The target is a putative uroporphyrin-III C-methyltransferase from Gammaproteobacteria.

Target sequence: MIVCKRVYEDKDGYNEGYRVLVDKLWPRGVKKADFHYDEWNKAVAPSTELRKWFHETEDFAEFTQRYNKELEASPENWQSLLAIAKEKSLVLLYSGKDEQHNNAVVLKNFLEHRLSEIK

Starting antibody Fv: VH: EVQLVQSGGDLVQPGGSLRLSCAVSGFKISNYEMTWVRQAPGRGLEWVSLIDSEGLTYYADSVKGRFTISRDNSKNTLYLQMNSLRVEDTAVYYCARGYDDIFGSGGLAYWGQGTLVTVSS VL: DIQMTQSPSALSASVGDRVTITCQASQDIINGLNWYQQKPGKAPKLLIYDIDVLETGVPSRFSGGGSGTDFTFTISSLQPEDIATYYCHQTEDYTTTFGQGTKVELK

Co-folded model of the target and the binder:
């Protein structure tokens, strides 16, 4: 099972599963000592250019298309996450305020599609 | 095109009040952290206040209790209400678009032209 | 609050020189560190954000770096148009702070 969780809504961090921060940047105002996570995977995050583009346009449908292409081009960035998701719950941590339109949601859907293709 | 157009600067006496405005076009201020930064004559930059995209407000210690940051999303306008003004509040005040709460990145990429506030008896 | 100590406060350099400005933070900064250029009578201009990312349209002679509490800003080959005051700025916390500035002058 793959779930997305906003860092600021998960202060105690006691969710079962493998907890991975999938943002390029560390969440503002969060101390590493106060935050429970297993991995910070910057490489799987959207590129700086794509983040800047989305910041300016706010076009989530096109962001989704472009981020999927970035993921497809670099399987080495997410293959370990797919392997973990086969064995246990994967928690994709993110910082953005929009809980429906963010990079973690796109990555979750991408990994779920890859999981379904294995079956 | 992004523009931040400032107004409201004036000469006021100590103890007086003034409201600065920052009218924004080219983006919705409700989607961004908006910031006030000031610069006293011949001095460096000093952060004054910010309002984040969720409406939470933060202030420098030097202005807490005297200044209030606010916004009107329908007018796409940022405000700074300054009360109990002191001579040391004399500065050019800038509004700026701040940190991007969507991805948690960025500096102050867009600035207003600045407006002078002079506090003098 | 995170205090920023910027050095030097002023420097003189010739066209073509490598210029380095440093900022030291009172607490660790993971990514919220930015650099600005300001010319007299103008608003500051963002050059570098998130420690080492060049803002769009900023020449490649400008660079940023560092980690922890120690950060650097470098002009690889000073040009006449680079004469300005430079500021570091931490946005790691919501109570953000600027360094005191470095005035860069021609020799």
């Amino acid at each position: 099972m793959i779930v997305c969780k906003r860092v600021y809504e998960d202060k105690d961090g006691y969710n079962e599963g493998y907890r991975v921060l999938v943002d390029k940047l560390w969440p503002r105002g969060v101390k590493k000592a106060d935050f429970h996570y297993d991995e910070w995977n910057k490489a799987v995050a959207p590129s700086t250019e794509l983040r800047k583009w989305f910041h300016e346009t706010e076009d989530f449908a096109e962001f989704t298309q472009r981020y999927n292409k970035e993921l497809e081009a670099s399987p080495e960035n997410w293959q370990s996450l797919l392997a973990i998701a086969k064995e246990k719950s994967l928690v994709l941590l993110y910082s953005g305020k929009d809980e429906q339109h963010n990079n973690a949601v796109v990555l979750k859907n991408f990994l779920e599609h890859r999981l379904s293709e294995i079956k | 095109e992004v523009q931040l157009v400032q107004s409201g600067g004036d000469l006021v006496q100590p103890g007086g009040s003034l409201r600065l405005s920052c009218a924004v076009s080219g983006f919705k201020i409700s989607n961004y952290e908006m910031t006030w930064v000031r610069q006293a004559p011949g001095r460096g930059l000093e952060w004054v206040s910010l309002i984040d995209s969720e409406g939470l407000t933060y202030y420098a210690d030097s202005v807490k209790g005297r200044f209030t940051i606010s916004r009107d999303n329908s007018k796409n306008t940022l405000y700074l209400q300054m009360n109990s003004l002191r001579v040391e509040d004399t500065a050019v005040y800038y509004c700026a678009r701040g940190y991007d709460d969507i991805f948690g990145s960025g500096g102050l990429a867009y600035w207003g032209q600045g407006t002078l506030v002079t506090v003098s008896s | 609050d995170i205090q920023m100590t910027q050095s030097p406060s002023a420097l003189s350099a010739s066209v073509g020189d490598r210029v380095t400005i440093t900022c030291q933070a009172s607490q660790d900064i993971i990514n919220g560190l930015n650099w600005y250029q300001q010319k007299p009578g103008k608003a500051p201009k963002l050059l570098i954000y998130d420690i080492d990312v060049l803002e769009t349209g900023v020449p490649s002679r400008f660079s940023g770096g560092g980690s922890g509490t120690d950060f650097t800003f470098t002009i690889s080959s000073l040009q006449p148009e680079d004469i300005a005051t430079y500021y570091c700025h931490q946005t790691e916390d919501y109570t953000t702070t600027f360094g005191q500035g470095t005035k860069v002058e021609l020799k």

The site comprised a loop from K24 to V30, a helical face bearing R51, F54 and H55, and a second loop around K97. Heavy- and light-chain residues carry the prefixes H: and L:, target residues carry none, and numbering is sequential along each chain. All structures and binding outcomes here were computed, and none was measured. Each mutant was made from, and compared with, the best design so far, called the template.

The first mutant, H:Y32H with L:N31E and L:E92Y, was about as good a predicted binder as the starting Fv, which remained the template. In CDR-L1, L:E31 traded contacts with L25 and W26 for W40 and a salt bridge to K42. In CDR-L3, L:Y92 added packing on W26. In CDR-H1, however, H:H32 lost the tyrosine's hydrogen bond to the H55 backbone, so gains and losses may have cancelled.

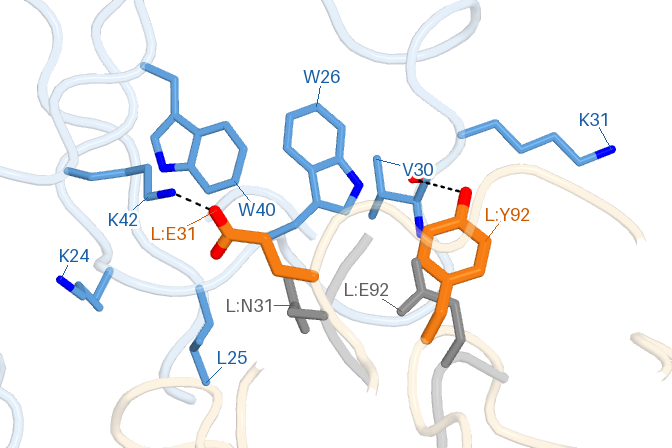
L:E92Y and L:N31E near W26, V30, W40 and K42, with old side chains in gray, new ones in orange and target residues in blue. In every panel, a dashed line is a polar contact in that particular model; the discussion ignores those that don't recur across predictions.

Combining H:E33N, H:S53G and H:D100N also left predicted binding essentially unchanged, and the template stayed. The neutral asparagines gave up a salt bridge to R28 and a hydrogen bond to H55, while H:G53 gained a backbone hydrogen bond to K97. The contacts did not explain why the losses cost so little.

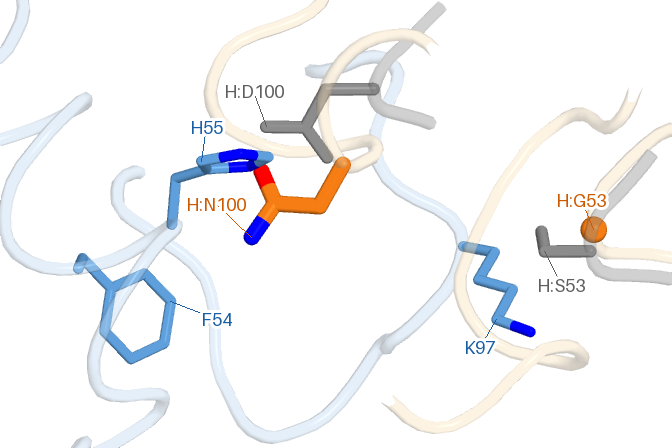
H:D100N and H:S53G with F54, H55 and K97.

H:Y99E, H:D101T and L:N31R together made a far poorer predicted binder, which could not be placed reliably on the target. The mutations removed a CDR-H3 tyrosine that had rested on R28 and added positive charge facing a lysine- and arginine-rich site. Either could have hurt, but neither was isolated.

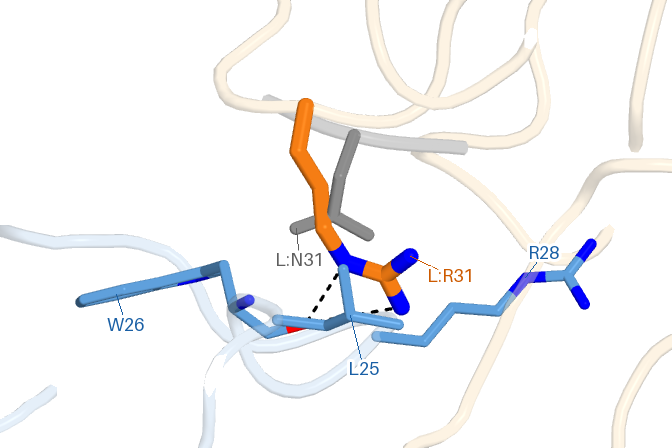
L:N31R with L25, W26 and R28.

With H:F103S and L:Y94D, the Fv was a poorer predicted binder. The CDR-H3 phenylalanine had nestled among R51, F54, F63 and N103, whereas serine reached only R51 and H55. L:D94 replaced ring packing on R28 with a salt bridge. The new polar contacts apparently could not repay the lost aromatic surface.

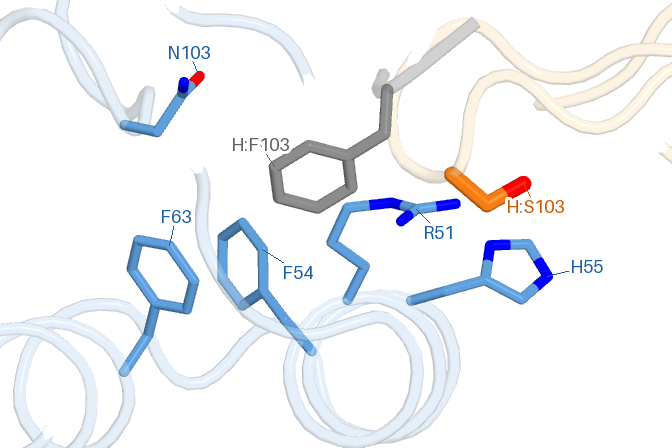
H:F103S with R51, F54, H55, F63 and N103.

The mutant carrying H:S53T, L:I30H and L:D93S was a much poorer predicted binder and had no dependable pose. In the template, L:I30 lay against W26, K32 and W40, H:S53 touched K97, and the L:D93 backbone bonded to R28. Histidine may have fitted the tryptophans badly, though the cause could not be assigned.

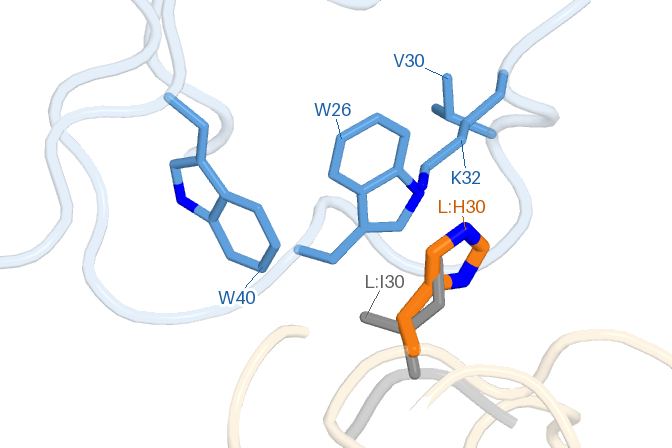
L:I30H with W26, V30, K32 and W40.

H:S30W, H:L50Y and H:F103W gave a comparable predicted binder and were not kept. H:W103 preserved the phenylalanine's packing and added a backbone hydrogen bond to R51, suggesting that this pocket accepted either large aromatic. H:Y50 gained packing on R28, while H:W30 lost a backbone hydrogen bond to K97.

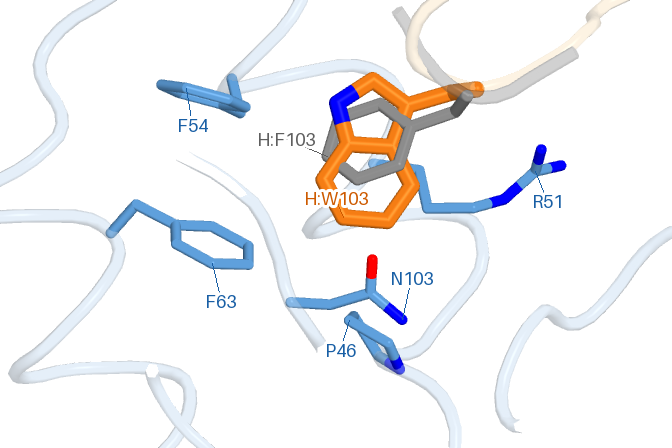
H:F103W with P46, R51, F54, F63 and N103.

A better predicted binder came from H:Y99L, L:I30Y and L:G32H, and it became the template. L:Y30 stayed on W26 and K32 and added a hydrogen bond to the K32 backbone. Where glycine had made no lasting contact, L:H32 packed on L25 and bonded to the W26 backbone. H:L99 still lay on R28. A closer fit between CDR-L1 and the target loop was the likely benefit, although the mutations were not separated.

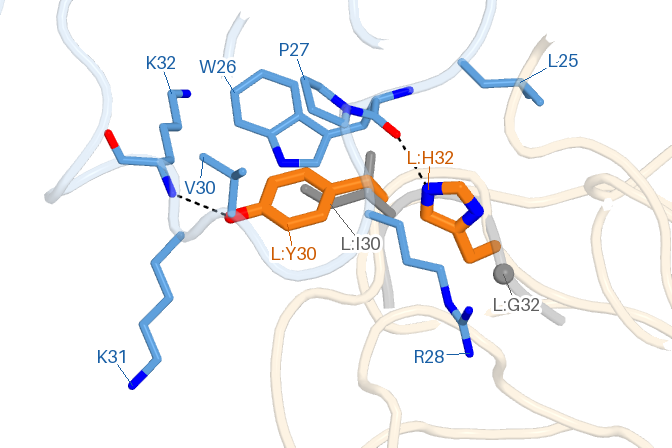
L:I30Y and L:G32H with L25, W26, R28 and K32.

H:L50M, H:S105N and L:Y30S produced a poorer predicted binder than this new template. L:S30 still touched W26 but no longer reached K32, H:N105 lost the serine's hydrogen bond to R51, and H:M50 made no stable contact. A new salt bridge from H:E54 to K97 seemingly did not compensate.

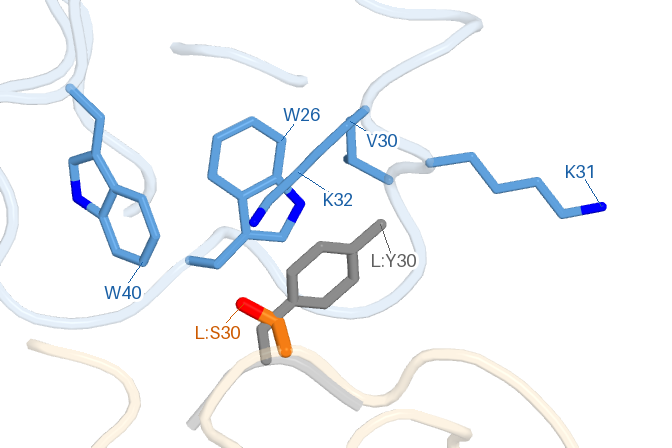
L:Y30S with W26, K32 and W40.

The pair H:S53T and H:I102M yielded a better predicted binder and was carried forward. At CDR-H3 position 102, isoleucine had packed only on F54, but the longer, flexible methionine also reached F60, F63 and N102. H:T53 grazed K97 much as serine had, so fuller contact with the phenylalanine cluster was the more plausible explanation.

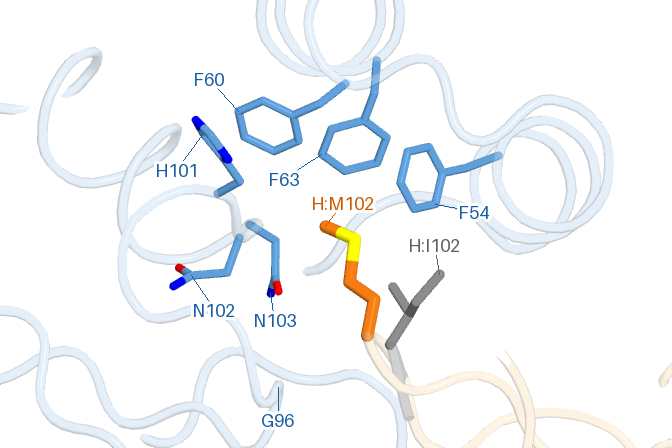
H:I102M with F54, F60, F63 and N102.

Introducing H:L99F, H:D100T and L:Y30G made the Fv a far poorer predicted binder. Glycine left L:30 without a side chain to cover W26 or reach K32. H:T100 kept packing on H55 but lost the hydrogen bond, and H:M102 slipped off F63. H:F99 remained on R28. Weakening both sides of the interface at once probably accounted for the size of the drop.

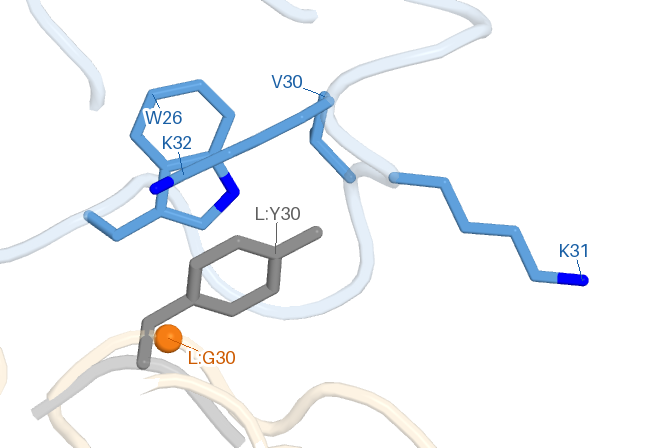
L:Y30G with W26, V30 and K32.

L:E92Y on its own was a better predicted binder and became the template. Tyrosine retained the packing on R28 and the backbone pairing with G29, spread onto W26, G29 and V30, and bonded to the V30 backbone. Its broad ring and hydroxyl appeared to suit this loop better than a carboxylate. In the first mutant, the accompanying mutations or the different template may have masked that benefit.

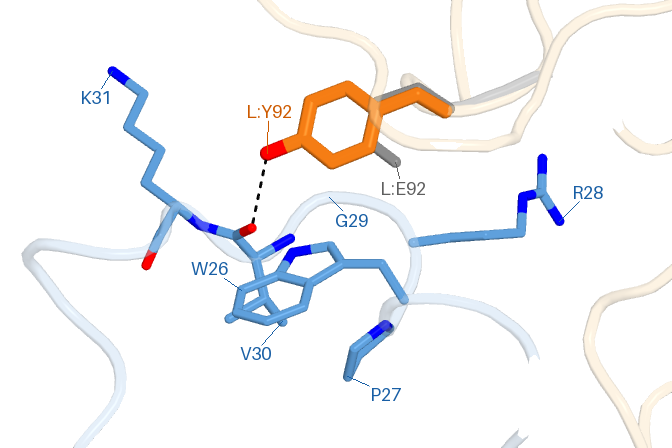
L:E92Y with W26, R28, G29 and V30.

The single mutation H:D101M gave neither a better nor a poorer predicted binder and was dropped. Methionine packed on K97 and paired with its backbone just as aspartate had, suggesting that this CDR-H3 contact did not depend on charge.

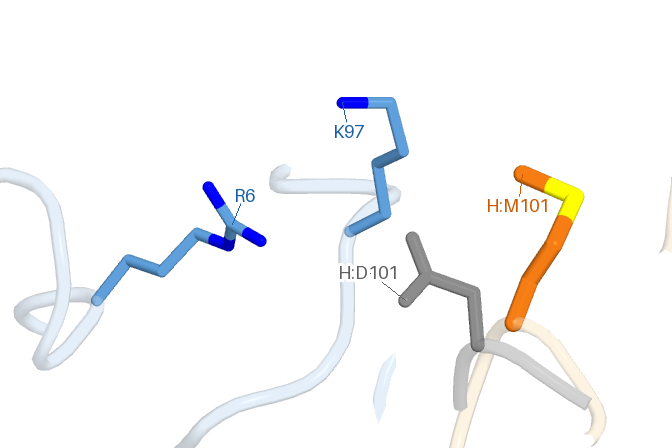
H:D101M with R6 and K97.

H:F103S, H:G104Q and L:Y94F resulted in a poorer predicted binder. Serine again vacated the pocket formed by R51, F54 and F63, and neighboring H:M102 lost F63 too. H:Q104 picked up S95, and L:F94 packed on R28 as tyrosine had. Both mutants containing H:F103S thus pointed to a need for the ring, though neither tested it alone.

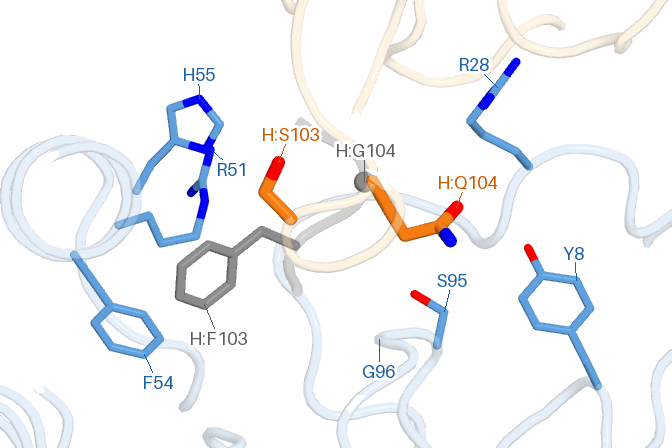
H:F103S and H:G104Q with R51, F54, H55 and S95.

By itself, H:D100S was a poorer predicted binder. Aspartate had packed on H55 and hydrogen-bonded to it, whereas the shorter serine hardly reached it, and the bond from H:R97 to H55 disappeared as well. The likely cost was a looser hold on this histidine, with nothing to replace it.

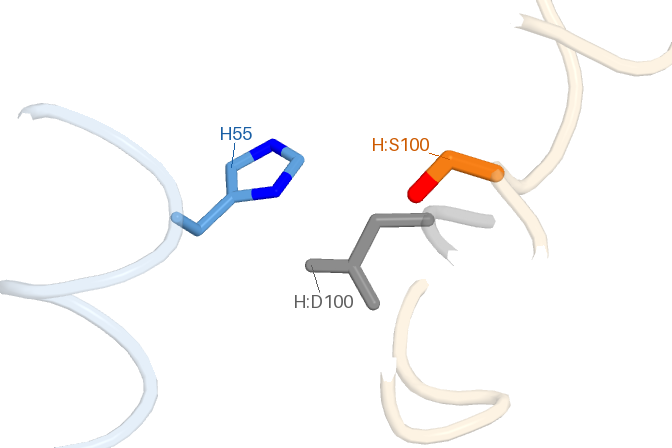
H:D100S with H55.

When H:D100S was joined by H:G106L and L:N31E, the mutant was a better predicted binder and replaced the template. H:S100 now packed on F54 and H55 and bonded to H55 through its backbone. H:L106, where glycine had offered nothing, covered R28, while H:L99 moved from R28 to H55. L:E31 kept L25 and the W26 backbone bond, exchanging a bond to K24 for a salt bridge to K42. Since serine alone had hurt, the gain presumably came from one or both partners, perhaps through rearranged CDR-H3 packing.

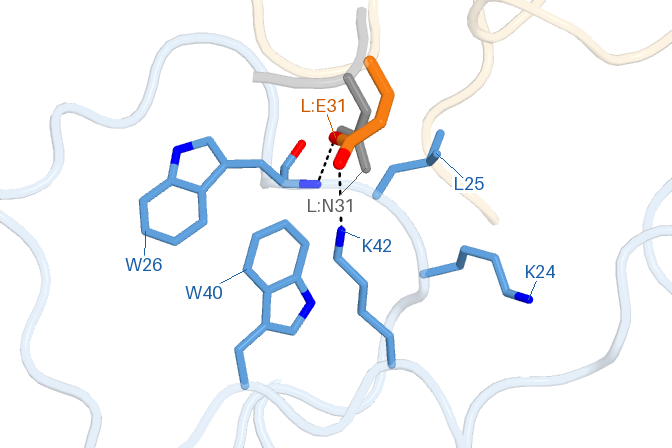
L:N31E with K24, L25, W26 and K42.

This last template was the best design overall, a far better predicted binder than the starting Fv, with a confidently modelled interface. It carried H:S53T, H:Y99L, H:D100S, H:I102M, H:G106L, L:I30Y, L:N31E, L:G32H and L:E92Y.

Final Fv: VH: EVQLVQSGGDLVQPGGSLRLSCAVSGFKISNYEMTWVRQAPGRGLEWVSLIDTEGLTYYADSVKGRFTISRDNSKNTLYLQMNSLRVEDTAVYYCARGLSDMFGSLGLAYWGQGTLVTVSS VL: DIQMTQSPSALSASVGDRVTITCQASQDIYEHLNWYQQKPGKAPKLLIYDIDVLETGVPSRFSGGGSGTDFTFTISSLQPEDIATYYCHQTYDYTTTFGQGTKVELK

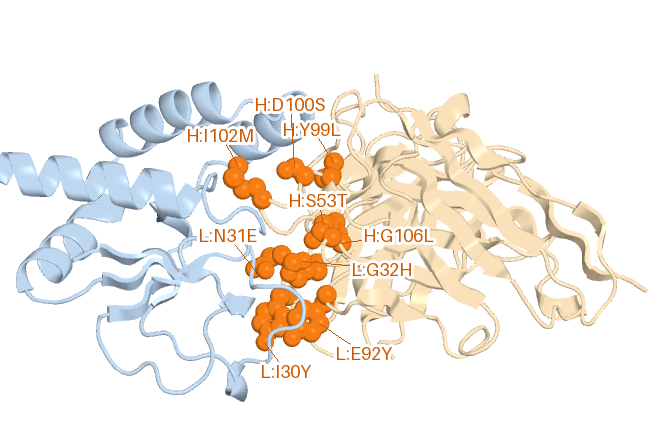
The whole final complex, with the target in pale blue, the binder in pale orange and side chains that differ from the start as orange spheres.

Overall, the predictions favored a binder that filled two areas. On the helical face, they favored a large aromatic at H:103 and a long hydrophobic side chain at H:102 against F54 and F63. H55 was best kept engaged, either by aspartate at H:100 or by the serine and leucine arrangement of the final CDR-H3. Along the L25 to V30 loop, they favored tyrosines at L:30 and L:92 and histidine at L:32, which combined packing with hydrogen bonds to the target backbone. R28 was surrounded by H:L106, L:Y92, L:Y94 and the acidic H:E33, and glutamate at L:31 complemented K42.

The changes to avoid were serine at H:103, serine or glycine at L:30, and H:D100S without its partners. The combinations containing H:Y99E with L:N31R, or L:I30H with L:D93S, also fared badly, though no single culprit was identified. Only L:E92Y improved predicted binding in isolation, so the other favorable choices were inferred from mutations made together.